# Minibinder variants against a putative thioesterase

The target is a putative thioesterase from Actinomycetes.

Target sequence: MKASLRPGLTAQLEYVVPAERTVPYLLPESEEFKALPPVLATGFLVGIVEWTCIRVLAGHLDDGEQTLGIHVDLSHEAPTPVGGLLTVQAELSNVDRRQLTFTVHAFDDAATVCRGSHRRAIIDTERFLARMSKRTAS

Starting binder: GRNYDGLTEEEFEQAKAEIYAEGERDYAEYAEKAKGLSEEERQRLYAEMYRRYLEEWQRFVEARKKAQQ

Folding the sequences together gives this model.
């Protein structure tokens, strides 16, 4: 990681909710999910939060580094219907070795939608893949 | 609201697509009308649009469930 990777880095993402990110689409094999209200799914909200946190890190990782999500502690406090504009804000709040902690806030035109924290781990992509190959070869 | 009774599977898929398209249009209309409104007025307009959308969806889901029995 670069020396510029320090607490206080921020990013924002604006996201218009398409039909394919509503609850009925989250697990298309589930008849239970298909019957639920067609609002932004919590599972897809988590993905949009992760995307915003990844944007916080742009230009601050070394070549061959990536991050993977390892923890979420997020509320989903209001529904956002299809076509709704979601704004996600993220701040890097802590760097502990290879572990990164973000604070997150999201809202739409009507309400606060999400608050909480997210953690990501920095990985070396080639070393990560090599460990996965050893695991399957054992 | 619409009557979804007696639809074929293909007709249910088409009706689902139409409900989503209407929701997108309804949100766009809300966003335009909401310009210049107070926060309280925007929240009321948003809640009414959302309530209509969910009621339409509920009728669709109930009819499709009935057709599968």
């Amino acid at each position: 990681m670069k020396a510029s990777l320090r607490p206080g880095l921020t990013a924002q993402l604006e996201y218009v909710v398409p039909a394919e990110r509503t609850v009925p689409y989250l697990l298309p094999e589930s008849e239970e999910f298909k019957a639920l209200p067609p609002v932004l799914a919590t599972g897809f909200l988590v993905g949009i939060v992760e995307w915003t946190c990844i944007r916080v890190l742009a230009g601050h990782l070394d070549d061959g580094e990536q991050t993977l999500g390892i923890h979420v502690d997020l509320s989903h406090e209001a529904p956002t219907p299809v076509g709704g504009l979601l704004t996600v804000q993220a701040e890097l709040s802590n760097v502990d070795r290879r572990q990164l902690t973000f604070t997150v806030h999201a809202f739409d035109d009507a309400a606060t939608v999400c608050r909480g924290s997210h953690r990501r781990a920095i990985i070396d992509t080639e070393r990560f893949l090599a460990r996965m190959s050893k695991r399957t070869a054992s | 609201g619409r009557n979804y009774d007696g639809l074929t599977e293909e007709e249910f898929e088409q009706a689902k697509a139409e409900i989503y398209a209407e929701g997108e249009r309804d949100y766009a209309e809300y966003a335009e009308k909401a310009k210049g409104l107070s926060e309280e007025e925007r929240q009321r307009l948003y809640a009414e649009m959302y309530r209509r959308y969910l009621e339409e969806w509920q009728r669709f889901v109930e009819a499709r469930k009935k057709a599968q029995q």

All structures here are modeled, and their implications for binding are estimates that no experiment has checked.

## Round 1

Y27→H puts a smaller, more polar ring in the binder's first helix. The starting design has no reliable placement on the target, so the tyrosine's partners are unknown. The substitution is predicted to be damaging and is dropped. The variant's placement is also uncertain, leaving the loss unexplained.

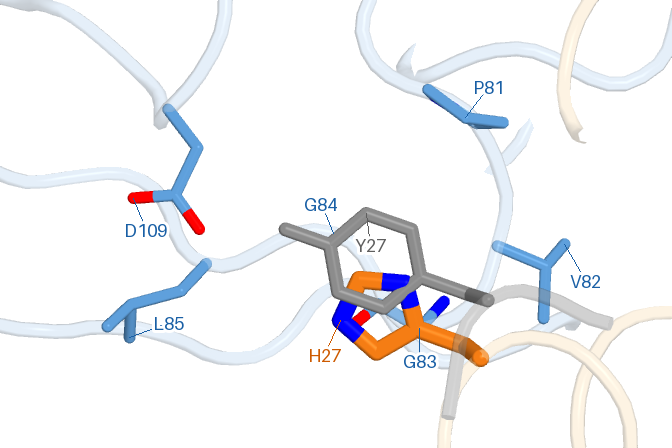
Binder Y27→H, old side chain in gray and new in orange, with target residues P81 to L85 and D109 in blue. Here and below, any dashes link polar atoms that lie close in one sampled model; the discussion ignores those that don't recur across predictions.

## Round 2

K16→A and Y20→F in helix 1 of the binder accompany R42→K in helix 2, all at sites without established contacts. This variant is expected to be a weaker binder than the start. It lacks a charge, a hydroxyl and a guanidinium group, but the model cannot say which matters.

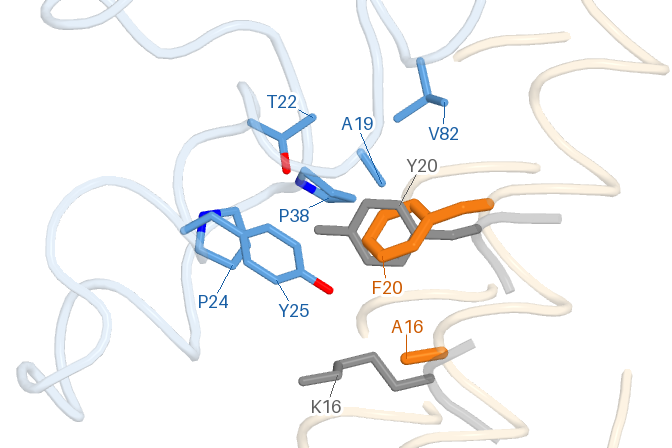
Binder Y20→F and K16→A, with target A19, T22, Y25, P38 and V82.

## Round 3

Y27→W enlarges the aromatic ring at binder position 27, whose partners are undefined. The change is predicted to be harmful. No dependable docking emerges, which suggests that extra ring surface here is not enough to anchor the starting design.

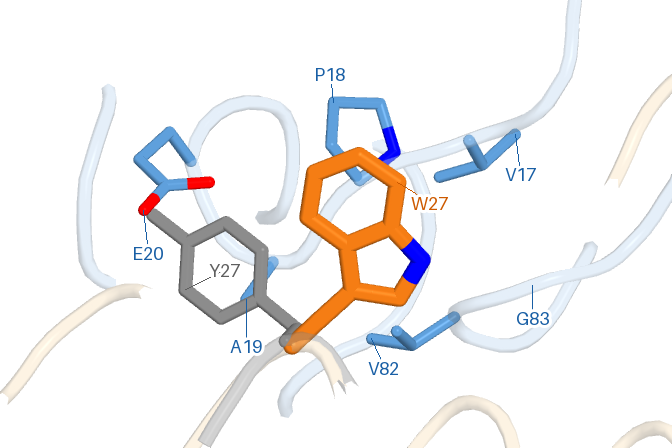
Binder Y27→W near target V17 to E20, V82 and G83, with the old binder overlaid on the new pose.

## Round 4

G23→E adds an acid to the binder's first helix, while Y53→W and Q68→R alter the second. None of the original residues has known contacts. Together they are predicted to be damaging. Glutamate generally suits a helix better than glycine, but the complex stays unresolved and the cause is unclear.

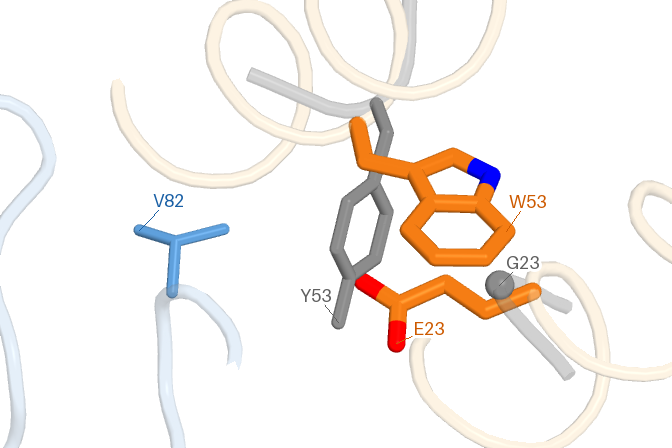
Binder Y53→W and G23→E with target V82, the old binder superimposed on the new pose.

## Round 5

Y20→W and E24→I change binder residues one turn apart in helix 1, neither with assignable partners. The result is expected to be a weaker binder than the start. This face becomes more hydrophobic without finding a definite seat on the target.

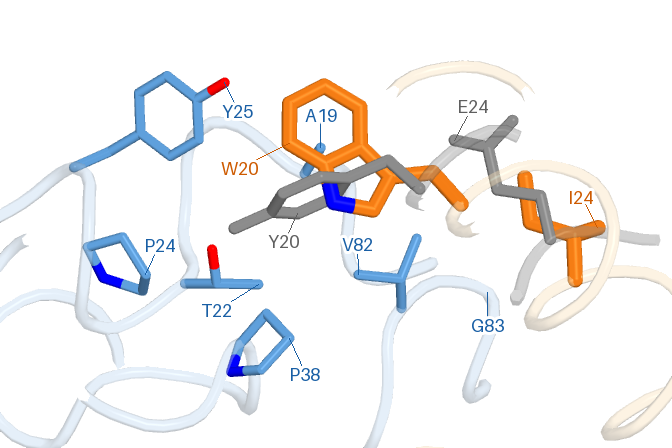
Binder Y20→W and E24→I, with target T22, Y25, P38, V82 and G83.

## Round 6

Y20→N, E24→D and R42→A shorten side chains of uncertain role on both binder helices. The combination is predicted to be harmful. New contacts cannot be read, though asparagine and aspartate are relatively poor helix formers and might loosen helix 1.

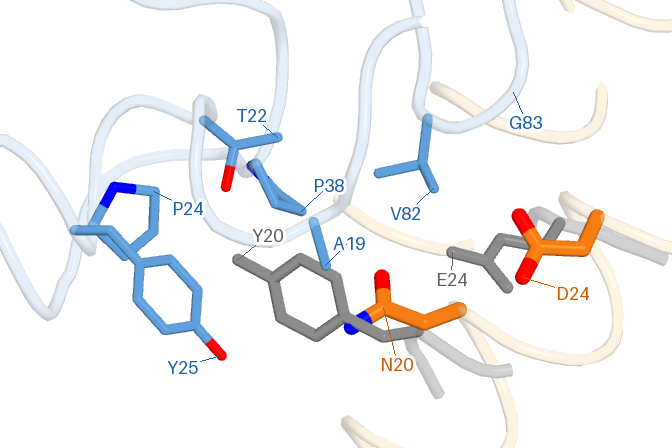
Binder Y20→N and E24→D, with target A19, T22, Y25, V82 and G83.

## Round 7

Y20→T removes a ring from the binder's first helix, and Y50→F removes a hydroxyl from its second. What either tyrosine touches is unclear. The pair is predicted to be damaging, and the poorly defined complex offers no way to apportion the loss.

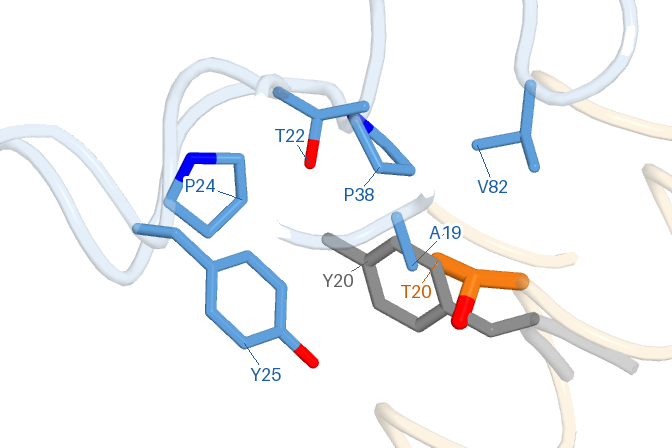
Binder Y20→T, with target A19, T22, P24, Y25, P38 and V82.

## Round 8

Y46→Q, Y50→S and Y53→W rework a stripe of tyrosines along binder helix 2, their partners undetermined. A weaker binder is expected, so the starting design stays. Trading rings for small polar groups may remove useful packing surface, although no trustworthy contacts confirm this.

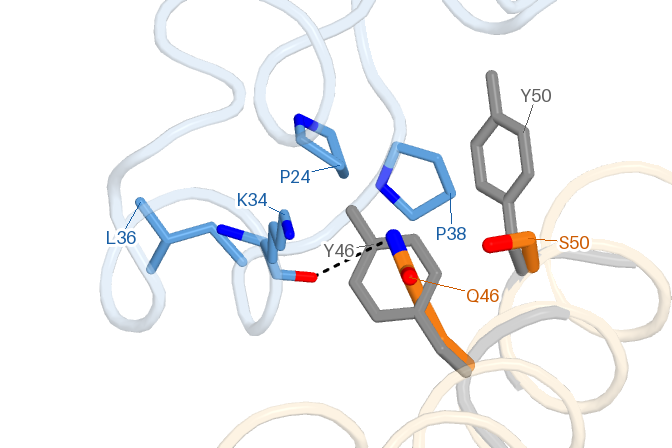
Binder Y46→Q and Y50→S near target P24, K34, L36 and P38, with the old binder aligned to the new pose.

## Round 9

Y27→R and Y53→E each replace a binder tyrosine of unknown contacts with a charged residue, one per helix. These substitutions are predicted to be harmful. The binding mode remains ambiguous, so the cost of burying charge is only a possible explanation.

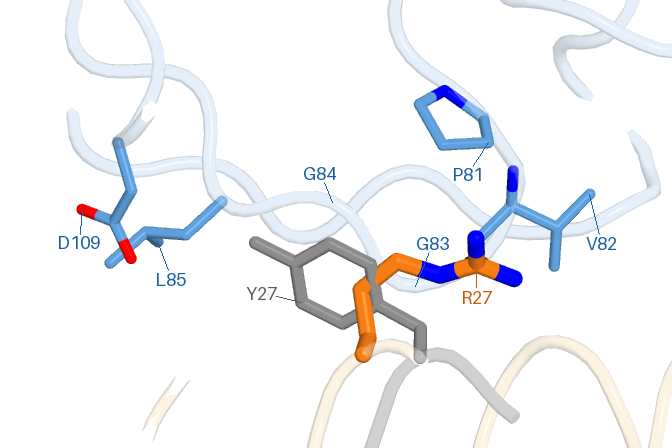
Binder Y27→R, with target P81 to L85 and D109.

## Round 10

E24→H removes an acid from binder helix 1, and Y46→M puts a flexible chain in place of a ring in helix 2. Neither original residue can be located against the target. The variant is expected to be a weaker binder, for reasons its uncertain model does not reveal.

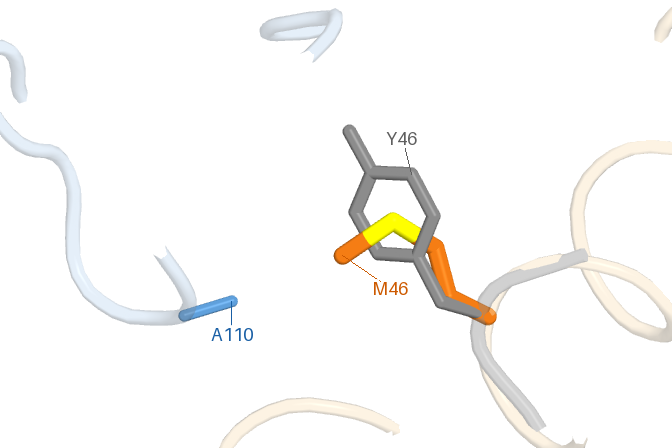
Binder Y46→M and target A110, with the old binder overlaid on the new pose.

## Round 11

Y20→L in the binder's first helix comes with V61→I late in its second, both without defined partners. This pairing is predicted to be damaging. Both sites remain hydrophobic, hinting that shape or the tyrosine hydroxyl matters, but there are no reliable contacts to check.

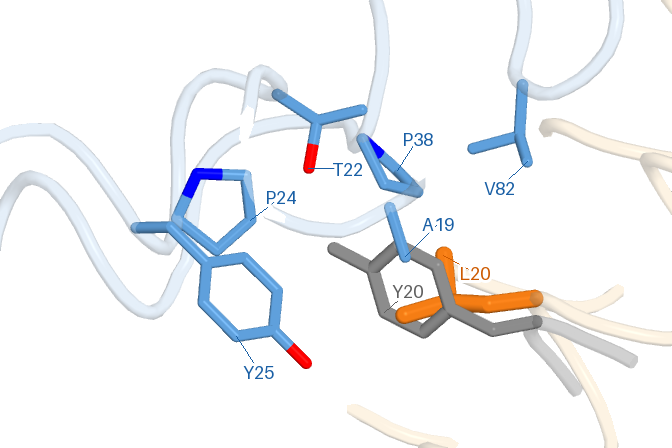
Binder Y20→L, with target T22, P24, Y25, P38 and V82.

## Round 12

W57→I replaces the binder's only tryptophan, a helix 2 residue whose contacts are unsettled. On its own, the substitution is predicted to be harmful. The variant has no clear docking either, but isoleucine plausibly cannot replace the indole's broad surface or its hydrogen bond donor.

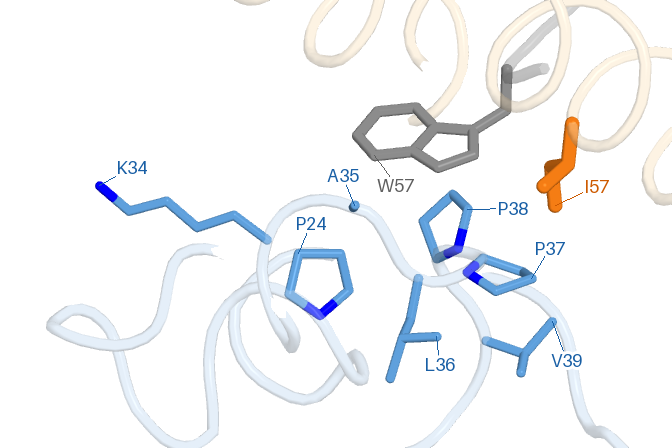
Binder W57→I, with target P24 and K34 to V39.

## Round 13

Y50→R places a positive charge midway along binder helix 2, where the tyrosine has no assigned partner. The design is expected to be a weaker binder than the start. Its orientation is doubtful, so a dislike of charge at this site is a tentative reading.

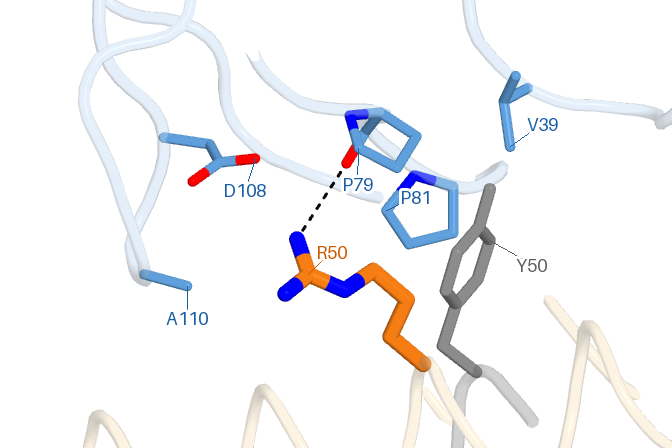
Binder Y50→R, with target V39, P79, P81, D108 and A110.

## Round 14

Y46→D and Q68→H alter widely separated sites in the binder's second helix, neither with known contacts. The two together are predicted to be damaging. Aspartate could cost both packing and helix stability, but the model resolves no interface and the histidine may contribute.

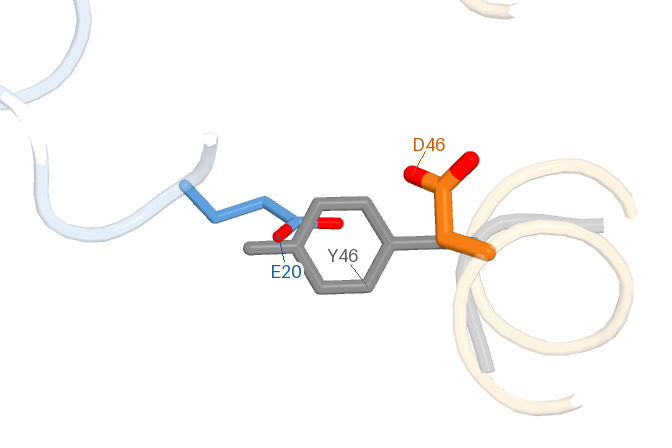
Binder Y46→D and target E20, with the old binder superimposed on the new pose.

## Round 15

K16→I, Y20→I and Y27→K run along one face of binder helix 1, whose position on the target is undetermined. The set is predicted to be harmful, leaving the start as the best design so far. Lost aromatic surface may be responsible, though contacts remain unreadable.

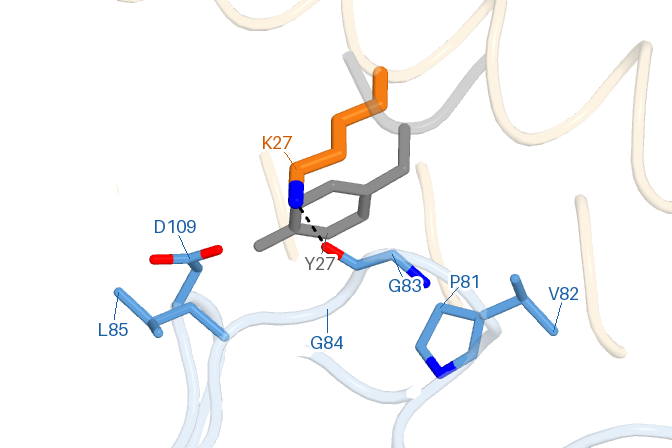
Binder Y27→K, with target P81 to L85 and D109.

## Round 16

A31→L enlarges a side chain in binder helix 1, and Y50→M replaces a ring in helix 2. Neither old residue has dependable contacts. The pair is predicted to be highly advantageous, and this variant becomes the best design so far.

The binder now has a well-defined placement. Its M50 rests against target P79 and P81, while its L31 grazes target D109. Flexible, nonpolar methionine may fit the proline rings better than a rigid aromatic or a polar group, consistent with the variants carrying phenylalanine, serine and arginine. Leucine could also support the binder's fold, and neither substitution can take sole credit.

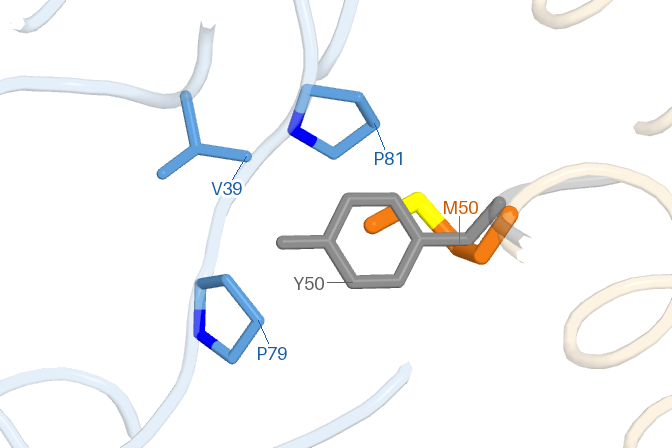
Binder Y50→M, with target V39, P79 and P81.

## Round 17

E24→N, Y30→W and R42→Y are made on the binder carrying L31 and M50. In helix 1, E24 lightly brushes target V82 and G83, and Y30 hydrogen bonds to target D109. In helix 2, R42 only just reaches target D109 and A110. The variant is expected to be a much stronger binder, and all three substitutions carry forward.

Binder N24 keeps the same glancing contact, and W30 lies against target D109 in place of the hydrogen bond. Binder Y42 also presses on D109 and bonds to its backbone. Elsewhere, binder W57 loses its hydrogen bond to the backbone of target A35. Closer packing around D109 may outweigh that loss, or removing the charge at binder position 24 may help. This round cannot separate the effects.

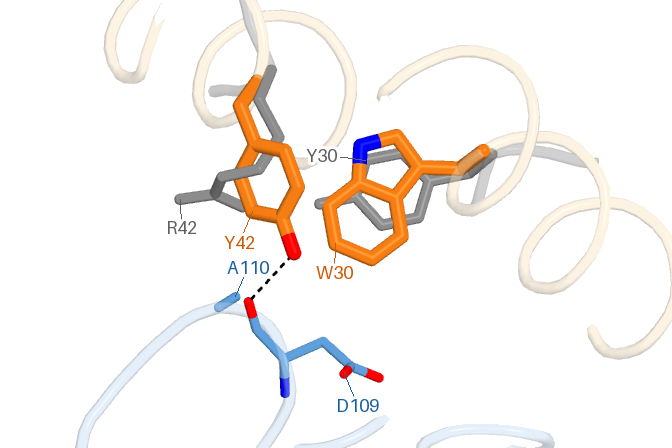
Binder R42→Y and Y30→W, with target D109 and A110.

## Round 18

Y42→R returns arginine to binder helix 2, replacing the tyrosine that sits against target D109 and bonds to its backbone. The reversal is predicted to be helpful and is kept.

Binder R42 retains the backbone hydrogen bond without the packing, and binder Y46 loses its bond to the backbone of target P79. These losses do not explain the gain, though a positive charge may suit the acidic target D108 and D109. The comparison suggests that the previous improvement comes from E24→N, Y30→W or both.

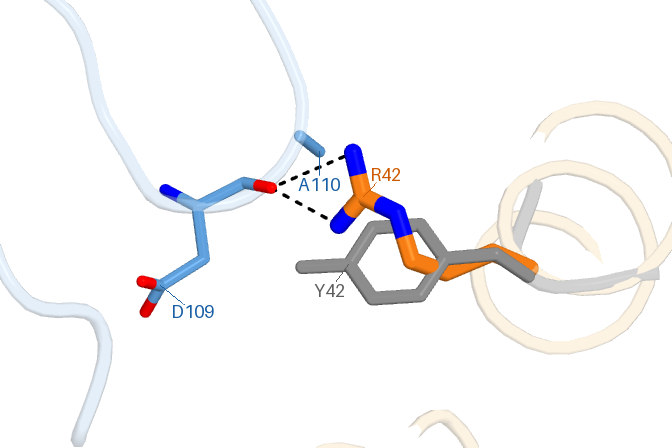
Binder Y42→R, with target D109 and A110.

## The best design overall

The round 18 variant ranks highest and is expected to be a far stronger binder than the start. It carries E24→N, Y30→W, A31→L and Y50→M, and its interface is modeled with confidence.

Final binder: GRNYDGLTEEEFEQAKAEIYAEGNRDYAEWLEKAKGLSEEERQRLYAEMMRRYLEEWQRFVEARKKAQQ

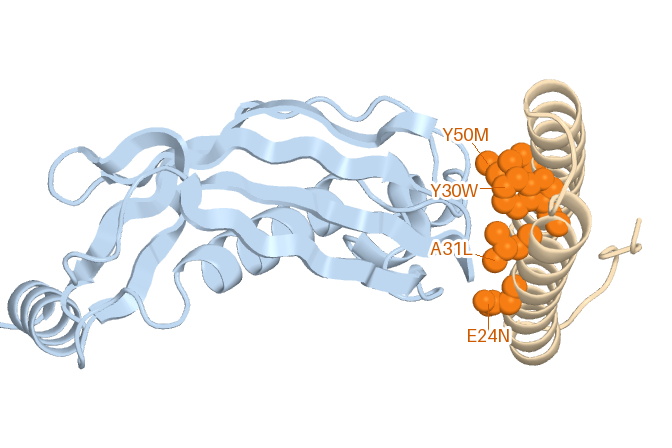
The final complex, with the target in pale blue, the binder in pale orange and side chains that differ from the start as orange spheres.

## What this target wants from a binder

The predictions favor aromatic and nonpolar side chains that cover the target's proline-rich loops, with hydrogen bond donors to meet exposed backbone.

On binder helix 1, they favor tyrosines that both pack and bond. Y20 covers target A19, T22, Y25, P38 and V82 and hydrogen bonds to T22. Binder Y27 lies over target P81, G83, G84 and D109 and bonds to D109. Bulky binder residues W30 and L31 also close around target D109.

On binder helix 2, arginine is preferred to tyrosine at position 42, where it bonds to the backbone of target D109. Binder Q43 bonds to the backbone of target A110, and binder Y46 leans on that alanine. Pliable M50 fits target P79 and P81. Binder Y53 contacts target P38, P81 and V82 and bonds to the P38 backbone. Binder W57 meets target P24 and P38 and bonds to the backbone of A35 and L36, while binder V61 rests on target A35.

The clearest substitutions to avoid are Y27→H, Y27→W, Y50→R and W57→I, each predicted to be harmful alone. Every variant that replaces binder Y20, Y46 or Y53 also fares worse, though always with other changes present. All these losses arise in a binder of uncertain placement, so their structural causes remain inferences. Overall, the predictions favor keeping those aromatics, pairing M50 with L31, and combining N24 and W30 with R42.